Designing a small helical binder for a TerB family protein

The chemical problem at this site was to cover two kinds of surface with one small protein. The target, a TerB family tellurite resistance protein from Burkholderiales, offered a greasy helix at its N-terminus, a loop with exposed backbone, and neighbouring helices where leucines lay among charged side chains. The binder was a minibinder of 92 residues and four helices.

The target sequence: MLRALKDLFDSIAAPAAGASTTEHTLELATAVLLVEVMRADPALGAEERLAVVEALRAHFHLAEDELARLVELAEEKARGSNDFFQFTNVINDRFSHPQKVGMVEAMWRVAFADGHLDAHENHLISKVAGLLHVTHGEYIAAKLHARGG

The starting binder: SGEDEAEVREVIRLIEEEVRKYGPFNILSPEEARAMYEISARLLAGEYSEEIERRFEEEMRKAAPHTLRRFAEYMHRLFELLKRIALRKAAQ

Every structure and outcome here was computed, and none was measured in an assay. Each round edited the parent sequence, meaning the best design so far, and only an improvement replaced it.

We began with A64Q, in the binder's third helix, and predicted binding was about unchanged. Alanine and glutamine both hydrogen-bonded to target K77 through their backbone, so the longer side chain apparently had nothing to add.

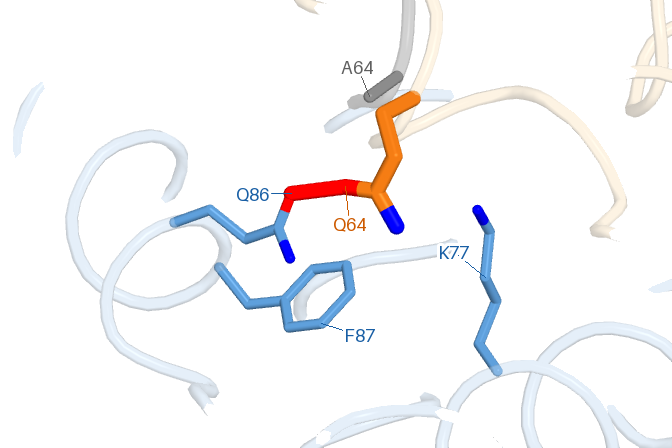
A64Q near target K77, Q86 and F87, with the old side chain in gray, the new one in orange and target residues in blue, as in all the close-ups. Throughout, dashed lines are the polar contacts of just the one model drawn; a bond that most other predictions lack is treated as absent in the text.

The second round tried F25T, in the loop after the first helix, and predicted binding was preserved. Phenylalanine had rested against target H24, L28, L70 and L73, whereas threonine only grazed target R94 in a shifted pose. The contacts did not explain why losing the ring cost so little.

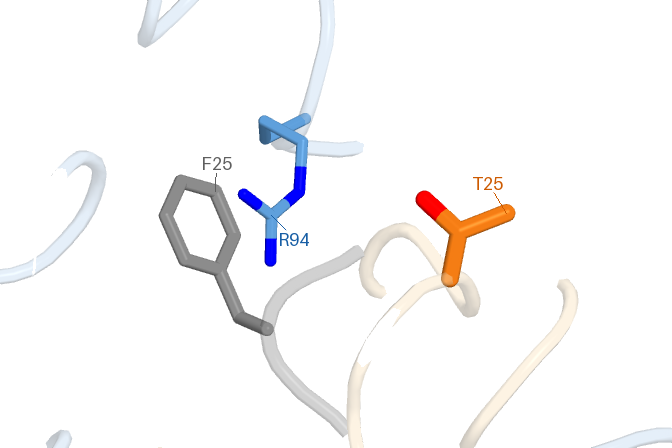
F25T and target R94, with the old binder laid onto the new pose.

Following I15A/P65M, the complex was predicted to be less stable. Binder I15, in the first helix, had touched target L8, while the loop residue P65 had only brushed target L28. The variant could not be placed reliably, so its contacts were unknown. Lost hydrophobic bulk or a loosened loop could each have been responsible.

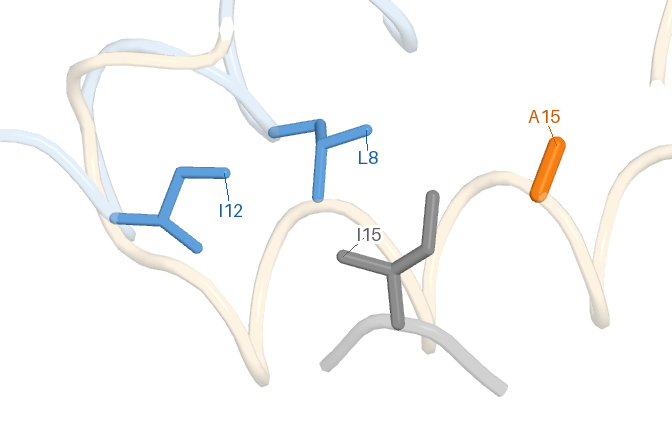
I15A near target L8 and I12, with the variant laid onto the earlier design's pose.

Our model estimated that R69E, in the fourth helix, made little difference to binding. Arginine had scarcely reached target E76. Glutamate lay against it and made a hydrogen bond through its own backbone, but also brought two negative charges together, and these effects may have cancelled.

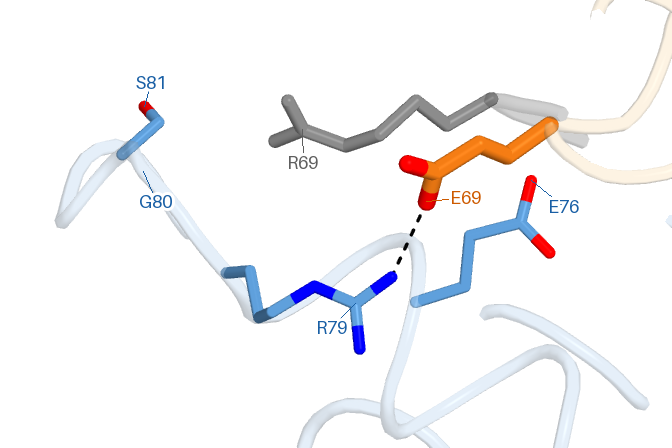
R69E with target E76, R79, G80 and S81.

The F25Y/I27T variant, set against the parent sequence, was predicted to be an equivalent binder. In the first loop, tyrosine kept the phenylalanine's contacts and added a hydrogen bond to target E27. Threonine kept isoleucine's contact with target A14 but lost A13. The extra polarity brought no evident net benefit.

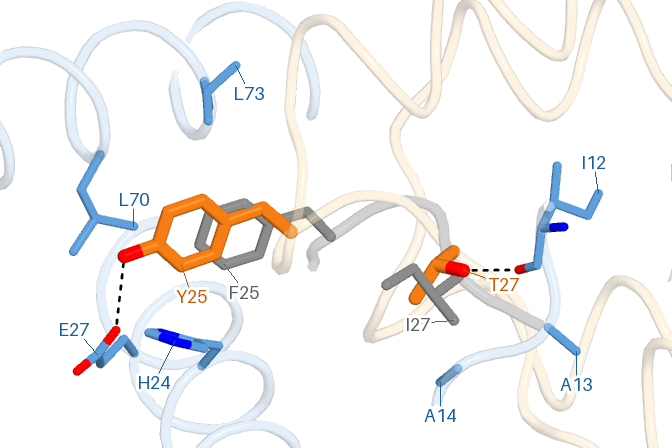
F25Y/I27T with target I12, A13, A14, H24, E27, L70 and L73.

Round six, L44M/F71Q, was probably a neutral change by the prediction. Methionine, in the second helix, covered target M1, L2 and L5 just as leucine had. Glutamine, in the fourth, gave up the ring's contact with target I12. New contacts elsewhere, including binder Y37 with target L5, may have compensated.

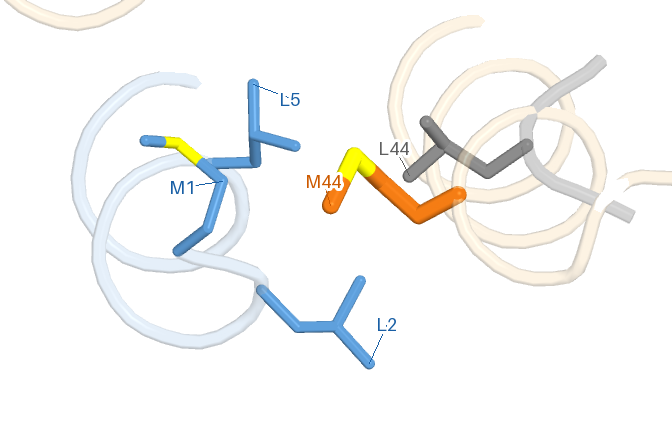
L44M with target M1, L2 and L5.

After K21L/M36L, predicted binding again stayed about level. At the end of the first helix, position 21 traded a backbone hydrogen bond to target R69 for contact with target H24. In the second helix, leucine replaced methionine against target F9, one flexible hydrocarbon-rich group standing in for another. Binder R69 also gained a salt bridge to target E76, without an overall gain.

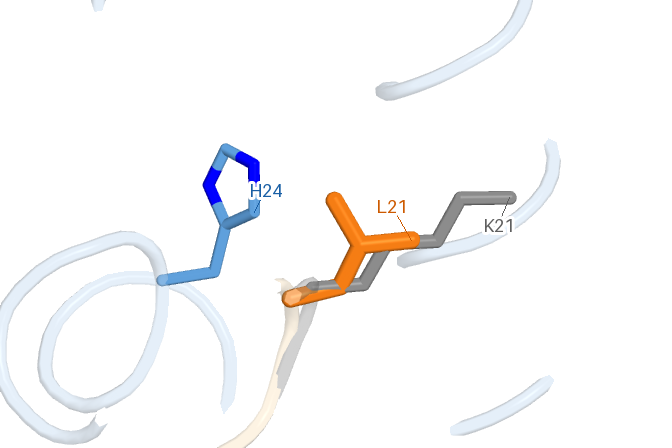
K21L and target H24, with the old binder laid onto the new pose.

Next came L68S, in the loop before the fourth helix, and predicted binding was greatly enhanced. Leucine had pressed against target L73 and K77, while serine only skimmed those residues and E76. Elsewhere, binder Y22 gained target E72, binder F25 gained E66, and binder Y37 gained L5. Perhaps the leucine had propped the partners apart, and a small polar residue let them settle together. This variant became the parent sequence.

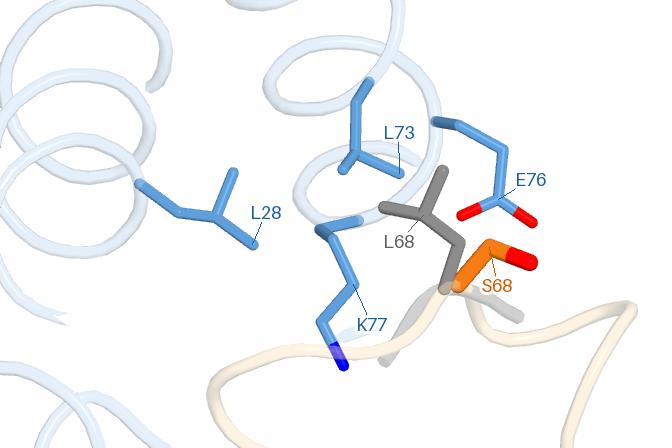
L68S with target L28, L73, E76 and K77.

Following Y22L/Y37R, the modelled complex was far less stable. Leucine, in the first helix, kept target L73 but lost E72. In the second helix, tyrosine had spanned target L2, L5, K6 and F9. Arginine retained K6 and F9 and formed a salt bridge to D10, but abandoned both leucines. Hydrogen bonds from binder H66 and R70 also disappeared. The salt bridge seemingly could not repay these losses, although the blame could not be divided between the edits.

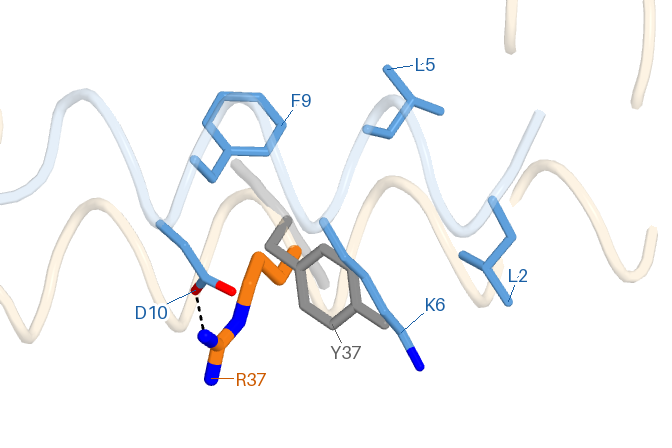
Y37R with target L2, L5, K6, F9 and D10.

Our model estimated that I27F/L44M boosted binding. Phenylalanine kept the first loop's contact with target A14 and reached T21 as well, while methionine again covered target M1, L2 and L5. Binder R69 gained a hydrogen bond to the backbone of target K77, and binder H66 lost one to target T25. The ring's longer reach was a plausible cause, but neither edit was tested alone. Both joined L68S in the parent sequence.

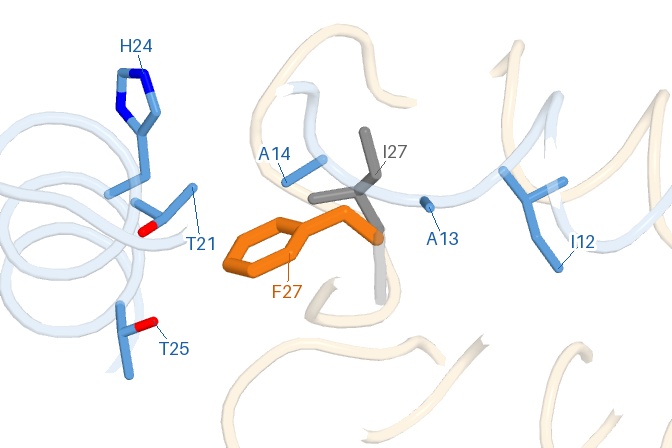
I27F with target I12, A13, A14, T21, H24 and T25.

In round eleven R69E returned, and against this parent sequence it was predicted to be a weaker binder. By now the arginine lay along target E76, K77 and R79, with hydrogen bonds to E76 and the backbone of K77. Glutamate kept only a faint touch on E76. An edit that had been harmless when arginine was nearly idle probably now removed something useful.

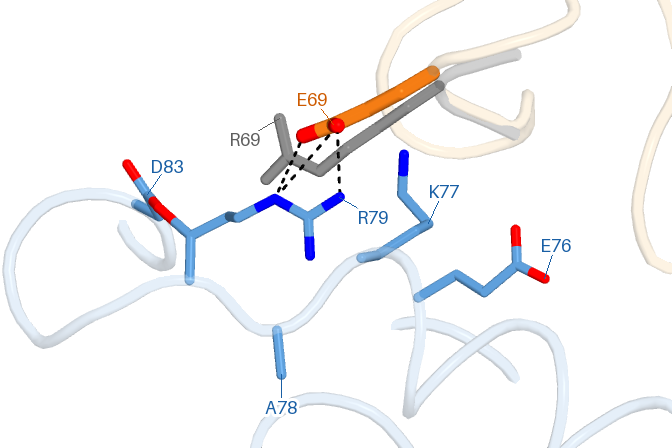
R69E with target E76, K77, A78, R79 and D83.

A33Y, in the second helix, was likewise predicted to give a worse binder. Alanine had sat against target F9 and A13. Tyrosine kept both and hydrogen-bonded to target D10, yet binder Y37, one turn away, lost target L5. The bulky ring may have disturbed a close fit.

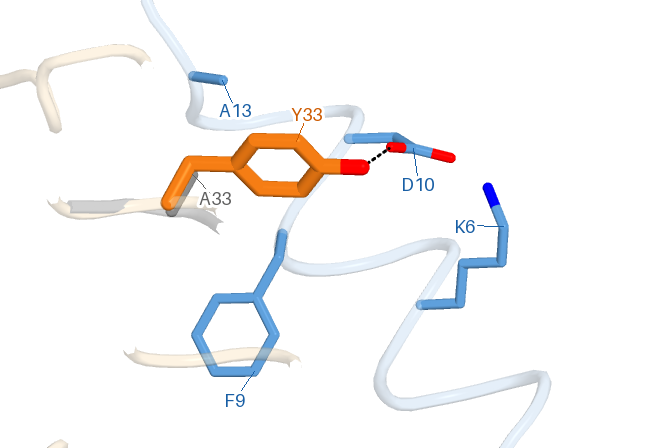
A33Y with target K6, F9, D10 and A13.

After V8K/M36Y, predicted binding was sharply reduced. Valine, in the first helix, had touched target M1, and methionine, in the second, target F9. No dependable arrangement emerged for the variant. A charge on the greasy face or a rigid ring in a tight space were both possible causes.

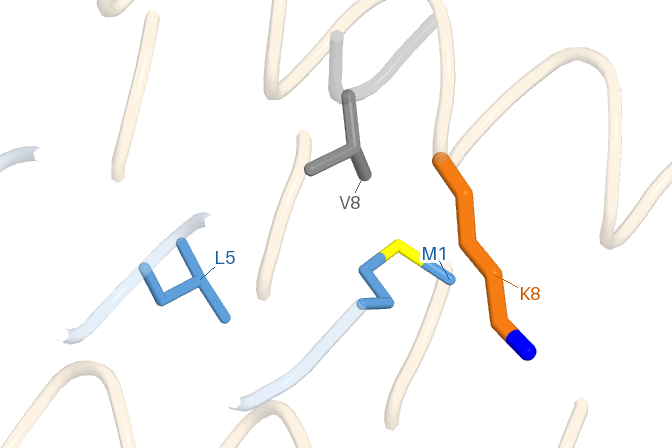
V8K near target M1 and L5, with the variant laid onto the earlier design's pose.

With F25I/Y37R, predicted binding was greatly diminished. Binder F25 had by then spread across target H24, E27, L62, E66, R69 and L70, whereas isoleucine reached only L70 and L73. Arginine at 37 again exchanged target L2 and L5 for a salt bridge to D10. Two large losses sharing Y37R cast suspicion on that edit, though it was never isolated.

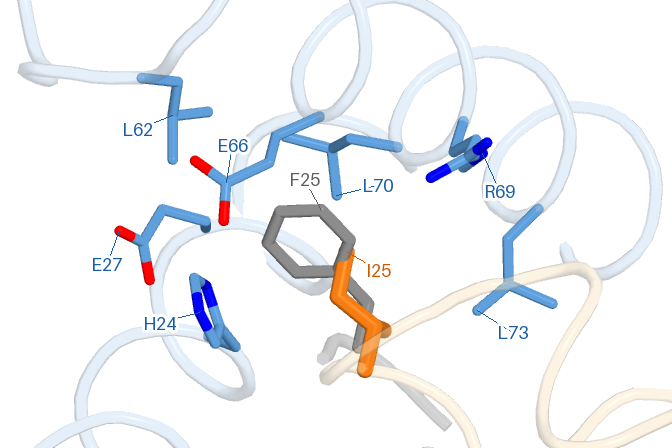
F25I with target H24, E27, L62, E66, R69, L70 and L73.

Following L28I, in the binder's first loop, the complex was predicted to be about equally stable. Leucine had touched target F9 and I12, and its backbone had paired with those of I12 and A14. Isoleucine kept the I12 contact and the A14 hydrogen bond, which apparently sufficed.

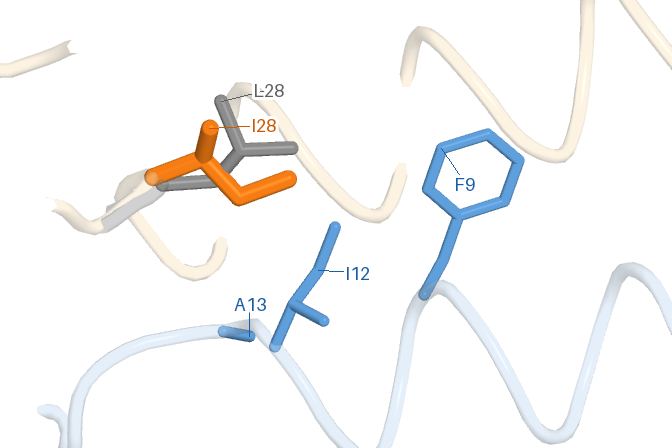
L28I with target F9, I12 and A13.

Our model estimated that P65F/L78R weakened binding severely. Phenylalanine turned the loop proline's glancing contacts into firmer ones with target T25, Q86, F87 and V90, and added A29. In the fourth helix, arginine left target L5 for F9, while binder M44 lost L5 and binder Y37 lost L2. A charge among these hydrophobic residues may have been costly, as may the loss of proline's rigidity.

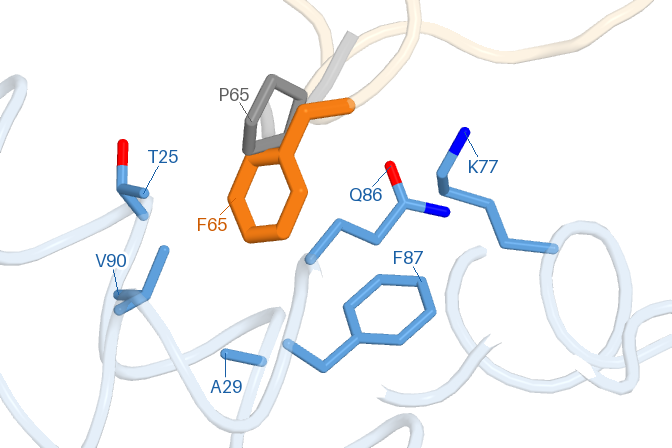
P65F with target T25, A29, K77, Q86, F87 and V90.

The E16Q variant, set against the parent sequence, was an equivalent binder in the prediction. This first-helix position still touched target L8 and gained a hydrogen bond to S11. Its charge therefore seemed dispensable, and the new bond of little value.

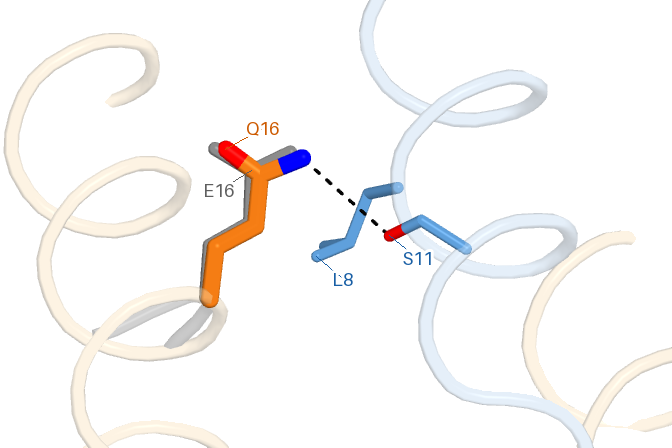
E16Q with target L8 and S11.

H66R/M75F was computed to be a much worse binder. In the loop, arginine replaced histidine's contact with target T25 by a backbone hydrogen bond to K77. In the fourth helix, phenylalanine touched target I12 as well as methionine's partner, F9. The pose shifted, however, and binder Y22 and P24 lost target E72 and H24. Either larger side chain could have unseated the binder.

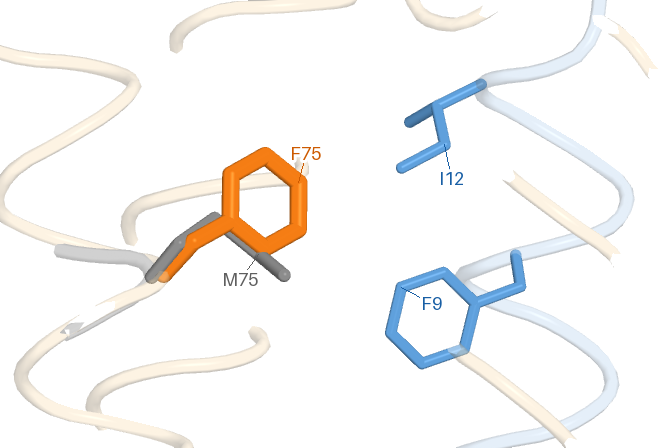
M75F with target F9 and I12, with the old binder laid onto the new pose.

The best design overall thus carried I27F/L44M/L68S. It was predicted to bind far better than the start, with a confidently modelled interface.

Its sequence: SGEDEAEVREVIRLIEEEVRKYGPFNFLSPEEARAMYEISARLMAGEYSEEIERRFEEEMRKAAPHTSRRFAEYMHRLFELLKRIALRKAAQ

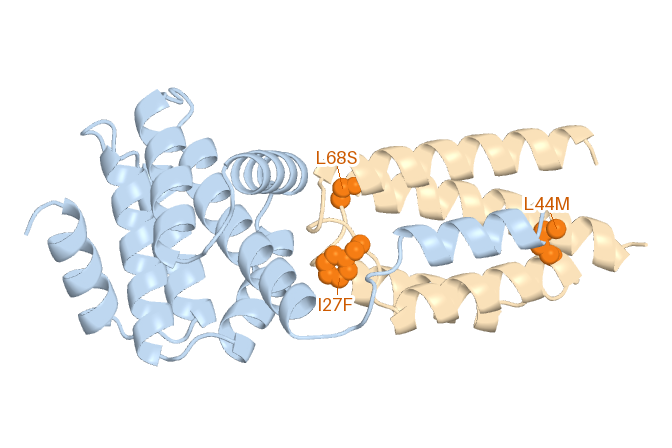
The whole final complex, with the target in pale blue, the binder in pale orange and the side chains that differ from the start as orange spheres.

What the predictions favored was, first, a largely hydrophobic cradle for target M1, L2, L5, L8, F9 and I12. Binder V8, I12, I15, M36, M44, M75, L78, L82 and I85 lined it, with aromatic Y37 spanning the target helix and a small alanine at 33. In the first loop, they favored leucine or isoleucine at 28, pairing its backbone with the target's, and more tentatively rings at 25 and 27. Near target L73, E76 and K77, they favored a small serine at 68, the clearest single gain, and then arginine at 69.

The predictions argued against bulk at 33 and 68, and against glutamate at 69 once that position was engaged. From paired edits only, they also cautioned against charges at 8, 37 and 78 and rings at 36 and 75. Throughout, an added hydrogen bond or salt bridge was no guarantee of better predicted binding, and preserving the surrounding fit appeared to matter more.